# Mutating a minibinder against a CBS domain-containing protein

The target was a CBS domain-containing protein.

Target sequence: MNAKEKVIKVNEVMTPEVKTIDGLATVAEAIQSMKEKKYGALIVDRRDEHDEYGFITVQGIARHVIENNLSPERVHVYEVMNKPVLSVRPDMNIRYAIRLLEQIDHGRALVIKDGKAVGIVTMYDMVIHYMDSNA

Starting binder sequence: MSEELEALAERVLKMLMSLDGIEEEEAEGLMYALVRYEYYKNFSPDGVDENPEFKELLKRVKELYKEEKAAAQ

This is the structural model for those sequences.
């Protein structure tokens, strides 16, 4: 019989407490926040409890604002954010989170607990922290 | 259920079936995450979880998944 598999959950490897930004903020404000925390992405907050979270990423800003020679001070976060985003629960086995990310060709997922964003998990996180777990 | 929604259910089922080795107790969570993402991507609704069309889609994908797993037995 096979040995019991190592089980590592999303919440063991995720980046918790990722900074949020309002969708009505400017891209300039998003860039400033990314610089202060050295993040490549921010969670875009919901307008209300019936809305969905989004991601604003360095790549999205580069493609949609800078490449098009737009002013970051005049473009809002909601105009260039990624939405929808894959949402996973904190207790999901990372093996399945990896498979879901591959299916949708994305490198990160939002971690949601009780309808509230609690972190971001990336392919990088799941690989790099795999050997650090005491599971 | 609309032809468009049925086509989406079939695409999501194909994605789910490609995820080999899923324990039955994990399947519903994965199904929910993927169906929710795909539905929003295609329709951009307000209040996804309260949306009747989403609930119908999720139910349909659950039915198809159970049928496909049973047929594979």
């Amino acid at each position: 019989m096979n040995a019991k598999e190592k089980v590592i959950k999303v919440n063991e490897v995720m980046t918790p407490e990722v900074k949020t930004i309002d969708g009505l903020a400017t891209v300039a404000e998003a860039i400033q926040s990314m610089k202060e925390k050295k993040y490549g992405a921010l969670i875009v907050d919901r307008r209300d409890e019936h809305d969905e979270y989004g991601f604003i990423t360095v790549q999205g800003i580069a493609r949609h604002v800078i490449e098009n020679n737009l002013s970051p001070e005049r473009v809002h976060v909601y105009e260039v954010m990624n939405k929808p985003v894959l949402s996973v629960r904190p207790d999901m086995n990372i093996r399945y989170a990896i498979r879901l990310l591959e299916q949708i060709d994305h490198g990160r997922a939002l971690v949601i607990k009780d309808g509230k964003a609690v972190g971001i998990v990336t392919m990088y996180d799941m690989v790099i922290h795999y050997m650090d777990s005491n599971a | 259920m609309s032809e468009e929604l049925e086509a989406l259910a079939e695409r999501v089922l194909k994605m789910l079936m490609s995820l080999d080795g899923i324990e039955e107790e994990e399947a519903e969570g994965l199904m929910y995450a993927l169906v929710r993402y795909e539905y929003y991507k295609n329709f951009s609704p307000d209040g996804v979880d309260e949306n009747p069309e989403f609930k119908e889609l999720l139910k349909r994908v659950k039915e198809l998944y159970k049928e496909e797993k049973a047929a594979a037995q």

Every structure and effect described here was computed by prediction, not measured.

## Round 1: M15->H/E26->V

The binder's M15, in helix 1, lay against target Q103, and its E26, in helix 2, against target Y96. With M15->H/E26->V, binding was predicted to be far poorer than for the starting design, the initial reference. The variant could not be placed reliably, so no contacts explained the loss.

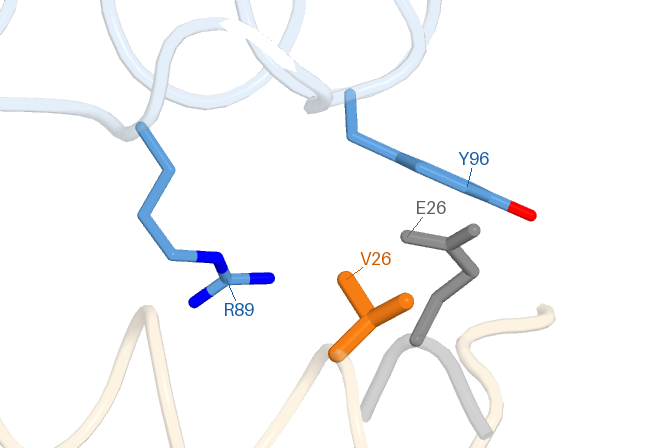
E26->V is shown near target R89 and Y96, with the old side chain gray, the new one orange and target residues blue. Throughout, dashed lines are the polar contacts of just the one model drawn; the discussion ignores those that don't recur across predictions.

## Round 2: M15->A/Y37->M

M15->A/Y37->M changed the neighbour of target Q103 and a helix 2 tyrosine that touched target P84, V85, L86 and I104 and hydrogen-bonded to H106. The binder was now expected to bind much less readily. No dependable pose emerged, and either mutation could have been responsible.

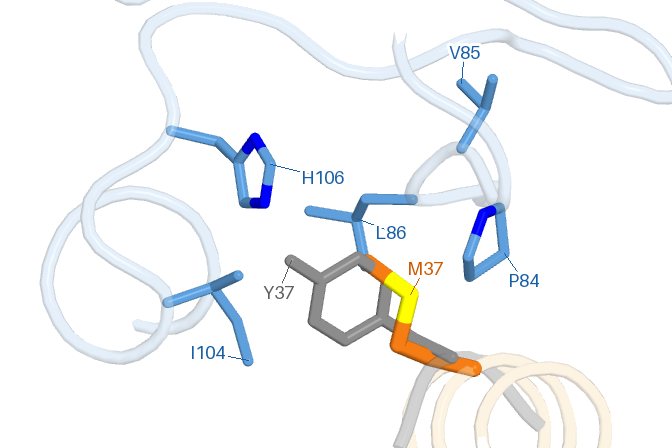
Y37->M is shown with target P84, V85, L86, I104 and H106.

## Round 3: Y37->L/Y40->V

This round replaced the same tyrosine along with Y40, a helical turn away, which rested on target E52, K83 and P84. For predicted binding, Y37->L/Y40->V was very harmful. With both rings exchanged for smaller aliphatic groups, the binder had no well-defined position on the target.

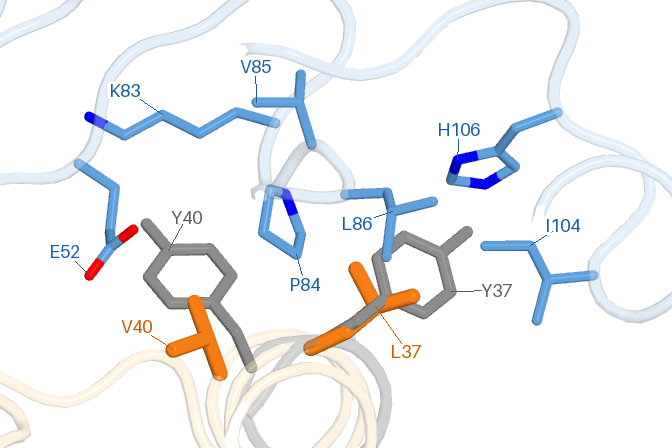
Y37->L/Y40->V is shown with target E52, K83 to L86, I104 and H106.

## Round 4: E23->I/Y40->R

The binder's loop residue E23 only grazed target Y96, while Y40 covered target E52, K83 and P84. E23->I/Y40->R underperformed the reference in predicted binding.

I23 stayed peripheral, and R40 lost target K83 without forming a salt bridge to E52. Binder D46 also came close to target D51, so repulsion between those acids may have contributed.

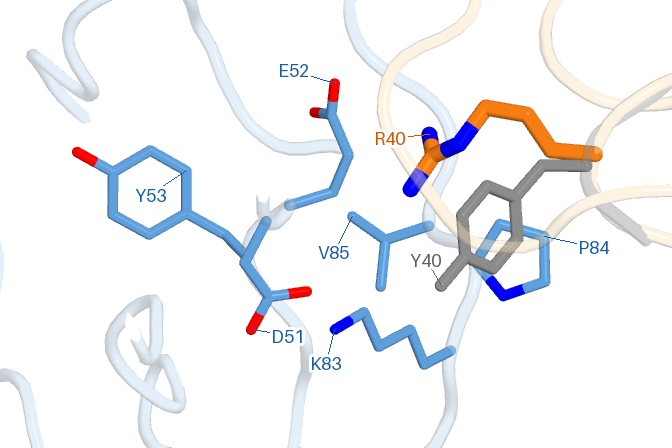
Y40->R is shown with target D51 to Y53 and K83 to V85.

## Round 5: Y37->N

Y37->N altered only the tyrosine lying across target P84 to L86, I104 and H106. Benchmarked against the reference, the variant ranked far lower for predicted binding, and its placement was uncertain. Asparagine can form hydrogen bonds, but probably lacked the reach and broad nonpolar face that this patch required.

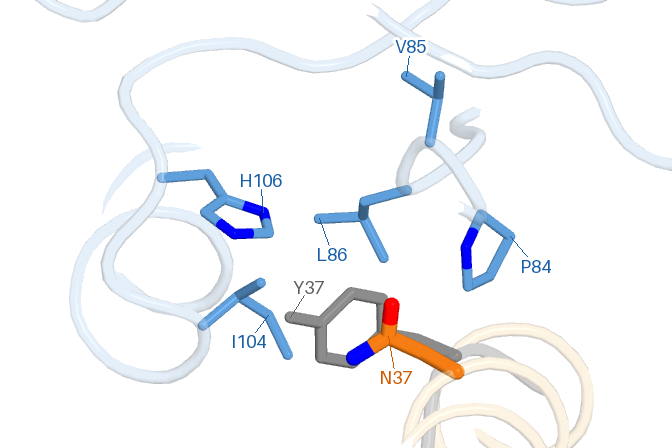
Y37->N is shown with target P84, V85, L86, I104 and H106.

## Round 6: Y40->V/D46->R

Binder Y40 contacted target E52, K83 and P84, whereas D46, in the loop after helix 2, just brushed target H50. When Y40->V/D46->R was introduced, predicted binding improved, and the variant became the reference.

V40 retained target E52 and P84. R46 lay against target H50 and formed a salt bridge with D48, although it also approached the positive R47. A cation plausibly suited this largely acidic target loop, but the two mutations were not tested separately.

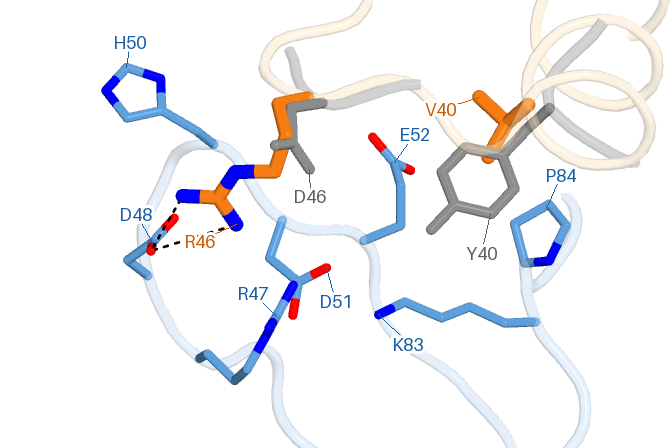
Y40->V/D46->R is shown with target R47, D48, H50, E52 and P84.

## Round 7: L30->F

The binder's L30, in helix 2, sat against target M92, Y96 and L100. With L30->F, binding was predicted to be better, and the mutation was carried forward.

F30 kept target Y96 and L100 and exchanged M92 for R99, its ring probably covering this helical surface more fully. Hydrogen bonds shifted too: binder S18 switched from target Q103 to R99, and binder E25 gained a backbone bond to target R89. Those from binder D20 to target R99 and from binder Y37 to target H106 disappeared.

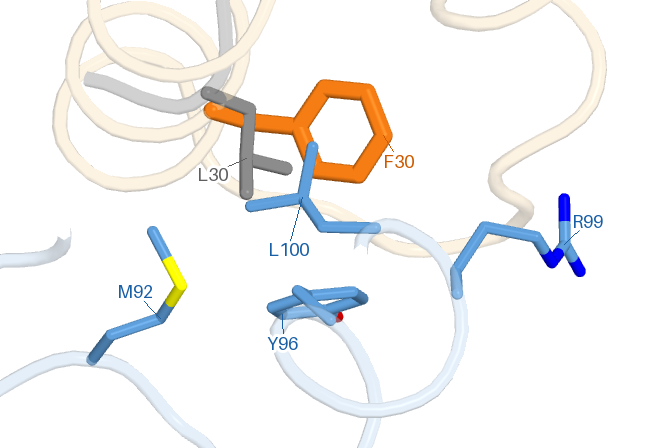
L30->F is shown with target M92, Y96, R99 and L100.

## Round 8: E26->D/Y37->G

E26->D/Y37->G shortened the acid touching target Y96 and removed the ring over target P84 to L86 and I104. The binder was now expected to engage the target far less readily. It found no trustworthy pose. Losing Y37 was the likelier cause, given round 5, and glycine may also have loosened helix 2.

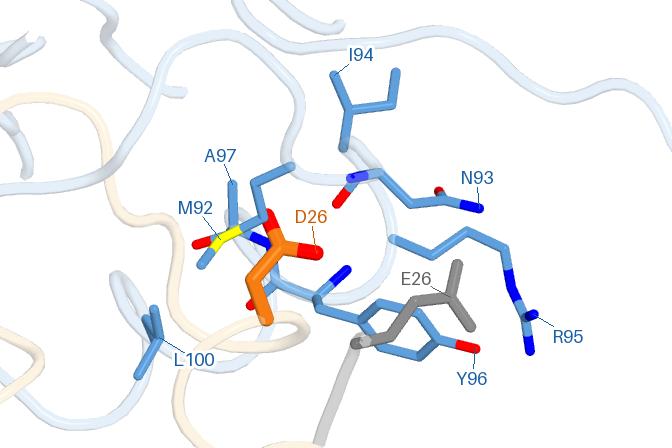
E26->D is overlaid on the earlier design's pose, near target M92 to A97 and L100.

## Round 9: E26->F/F30->V

Binder E26 and F30 both touched target Y96, with F30 also reaching target R99 and L100. For predicted binding, E26->F/F30->V made little difference, and the reference stood.

V30 lost target R99, while F26 spread over target V7, N93 and Y96. Binder S18 returned to target Q103, and binder L19 gained a backbone hydrogen bond to target R99. A ring gained at one position may have offset the ring lost at the other.

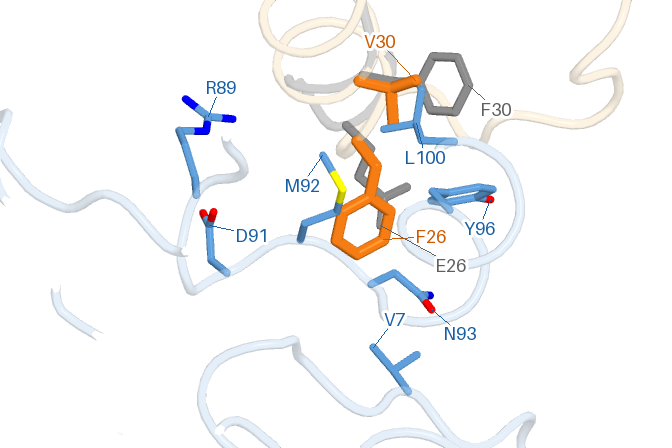
E26->F/F30->V is shown with target V7, M92, N93, Y96 and L100.

## Round 10: E25->Q/R36->K

In helix 2, E25 made a backbone hydrogen bond to target R89, and binder R36 formed a salt bridge with target E52. E25->Q/R36->K fell far short of the reference in predicted binding and gave no reliable complex. Lysine kept the charge but perhaps missed arginine's reach and geometry, although an effect of E25->Q could not be excluded.

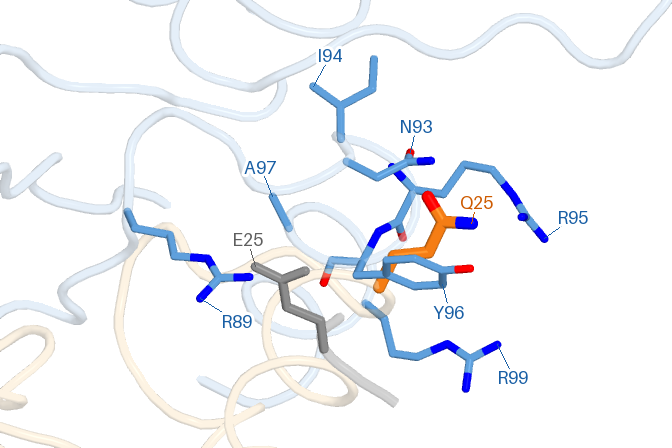
E25->Q is overlaid on the earlier design's pose, near target R89, N93 to A97 and R99.

## Round 11: I22->L

I22, in the loop between the binder's first two helices, leaned on target Y96. Compared with the reference, I22->L ranked lower for predicted binding.

L22 still touched target Y96. Binder E25 lost its bond to target R89, while binder D20 and Y37 gained hydrogen bonds to target Y96 and H106, respectively. These contacts did not readily explain the decline.

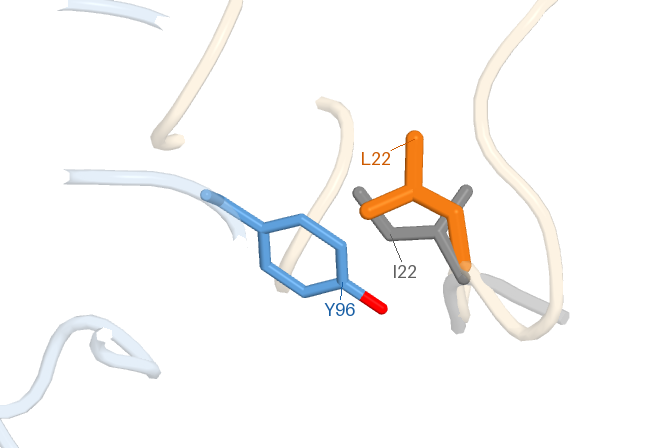
I22->L is shown beside target Y96.

## Round 12: I22->F/R46->K

Binder I22 touched target Y96, and binder R46 paired with target D48 while resting on H50. When I22->F/R46->K was introduced, modelled binding weakened greatly.

F22 reached target R95, Y96 and R99, but K46 lost the salt bridge and scarcely met target H50. Binder S18 and E25 also lost their hydrogen bonds to the target. Lysine may have been a poor substitute for arginine, or the bulkier F22 may have disturbed its surroundings.

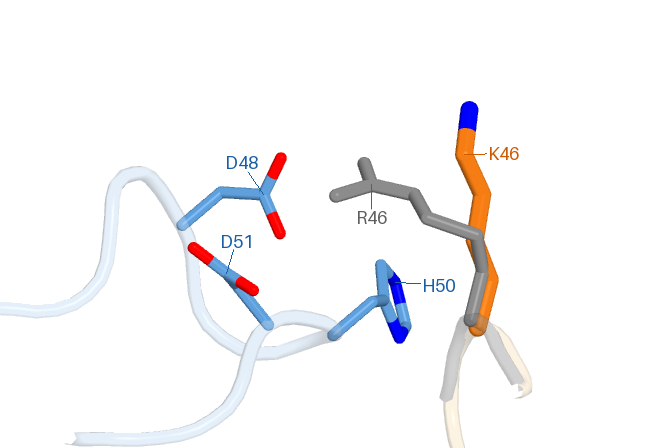
R46->K is shown with target D48, H50 and D51.

## Round 13: M15->V/G47->E

Binder M15 touched target Q103, and the binder's loop residue G47 shared a backbone-to-backbone hydrogen bond with target H50. With M15->V/G47->E, binding was expected to be better, and this design became the reference.

V15 kept its contact. E47 preserved the backbone bond and added packing and further hydrogen bonding with target H50. Binder A33 and L34 picked up target L100 and Q103, respectively. The fuller grip on H50 offered a plausible explanation, though valine may have helped too.

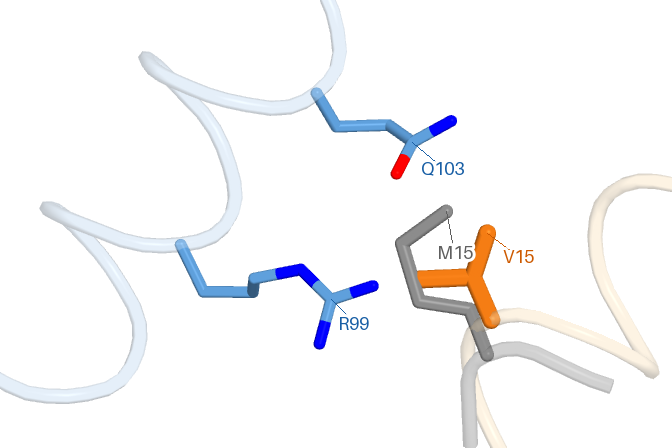
M15->V is shown with target R99 and Q103.

## Round 14: F30->M

F30->M replaced the ring lying on target Y96, R99 and L100. The binder was now predicted to bind much less readily.

M30 touched the same residues, while binder A33 lost target L100 and binder L19 gained target Y96. Such modest changes hardly accounted for the drop, which suggested that phenylalanine's flat, rigid shape mattered.

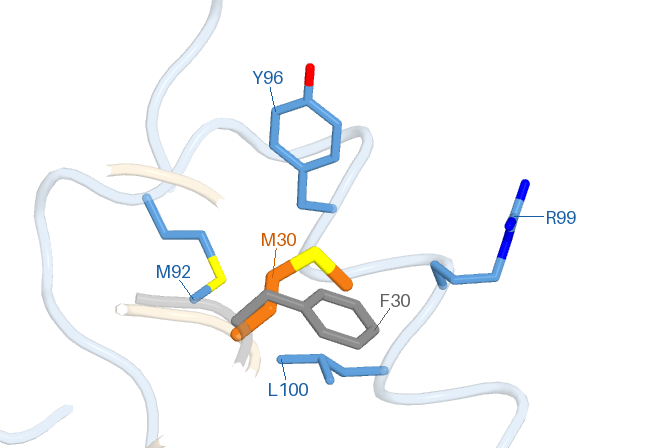
F30->M is shown with target M92, Y96, R99 and L100.

## Round 15: A33->H/V40->H

On the binder's helix 2, A33 met target L100, and V40 met target E52 and P84. For modelled binding, A33->H/V40->H was very damaging.

H33 instead contacted target S87, V88 and M92, hydrogen-bonding to S87, and H40 added target K83. However, binder E47 lost its backbone bond to target H50 as binder V48 engaged target E52. The larger side chains may have shifted the binder's seating, outweighing the added contacts.

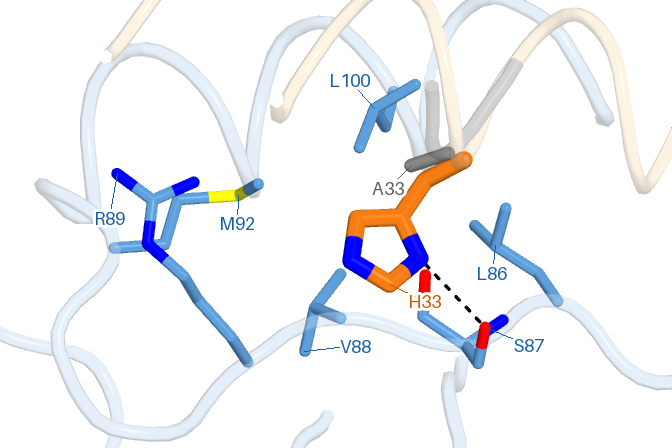
A33->H is shown with target L86 to R89, M92 and L100.

## Round 16: V15->M/S18->E

In helix 1, V15 touched target Q103, and binder S18 hydrogen-bonded to target R99. V15->M/S18->E underperformed the reference in predicted binding.

E18 formed a salt bridge with target R99, and M15 contacted both R99 and Q103. Yet the packing that binder A33 and L34 had gained in round 13 vanished, hinting that shorter side chains on helix 1 let helix 2 sit closer.

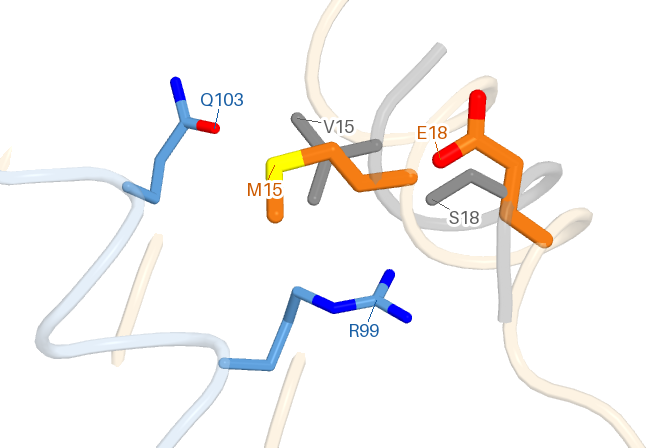
V15->M/S18->E is shown with target R99 and Q103.

## Round 17: I22->Y/V40->A

Binder I22 rested on target Y96, and binder V40 on target E52 and P84. Set against the reference, I22->Y/V40->A ranked far lower for predicted binding.

Y22 added target R95, while A40 lost target E52, which binder V48 now touched. Binder E23 gained a backbone hydrogen bond to target Y96. Too much bulk at position 22, too little at 40, or both could have caused the loss.

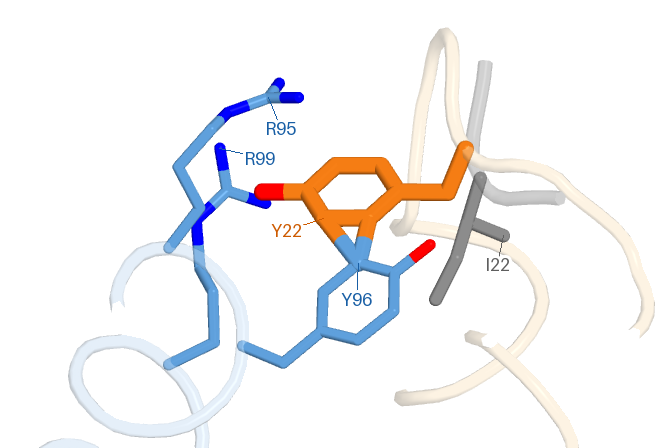
I22->Y is shown with target R95, Y96 and R99.

## The design with M15->V/L30->F/Y40->V/D46->R/G47->E

The best design was the reference from round 13. It had a confidently modelled interface and ranked far above the start in predicted binding.

Final binder sequence: MSEELEALAERVLKVLMSLDGIEEEEAEGFMYALVRYEYVKNFSPREVDENPEFKELLKRVKELYKEEKAAAQ

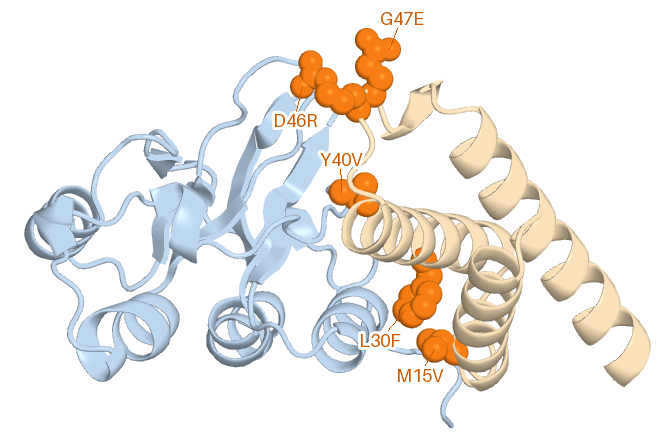
The whole final complex is shown with the target pale blue, the binder pale orange and side chains that differ from the start as orange spheres.

## What this target wanted from a binder

The predictions favored aromatic anchors on the binder's helix 2: F30 against target Y96, R99 and L100, and Y37 against target P84, L86 and I104, with its hydrogen bond to H106 present again in the final model. Every variant lacking Y37 fared far worse, and losing F30 was tolerated only alongside a new ring at position 26.

At the target's acidic loop, the favored designs paired binder R36 with target E52 and binder R46 with target D48, while binder E47 held target H50. Elsewhere they kept compact side chains: V15 at target Q103, S18 at target R99, A33 at target L100 and V40 at target E52 and P84. These preferences came from paired mutations and were therefore less certain. Beside target Y96, isoleucine was preferred at binder position 22, even over leucine.

The predictions argued against a flexible methionine at position 30 and, more tentatively, against lysine in place of either arginine or bulky rings at 22 and 33. Extra contacts often failed to help when existing packing or polar bonds were lost in exchange.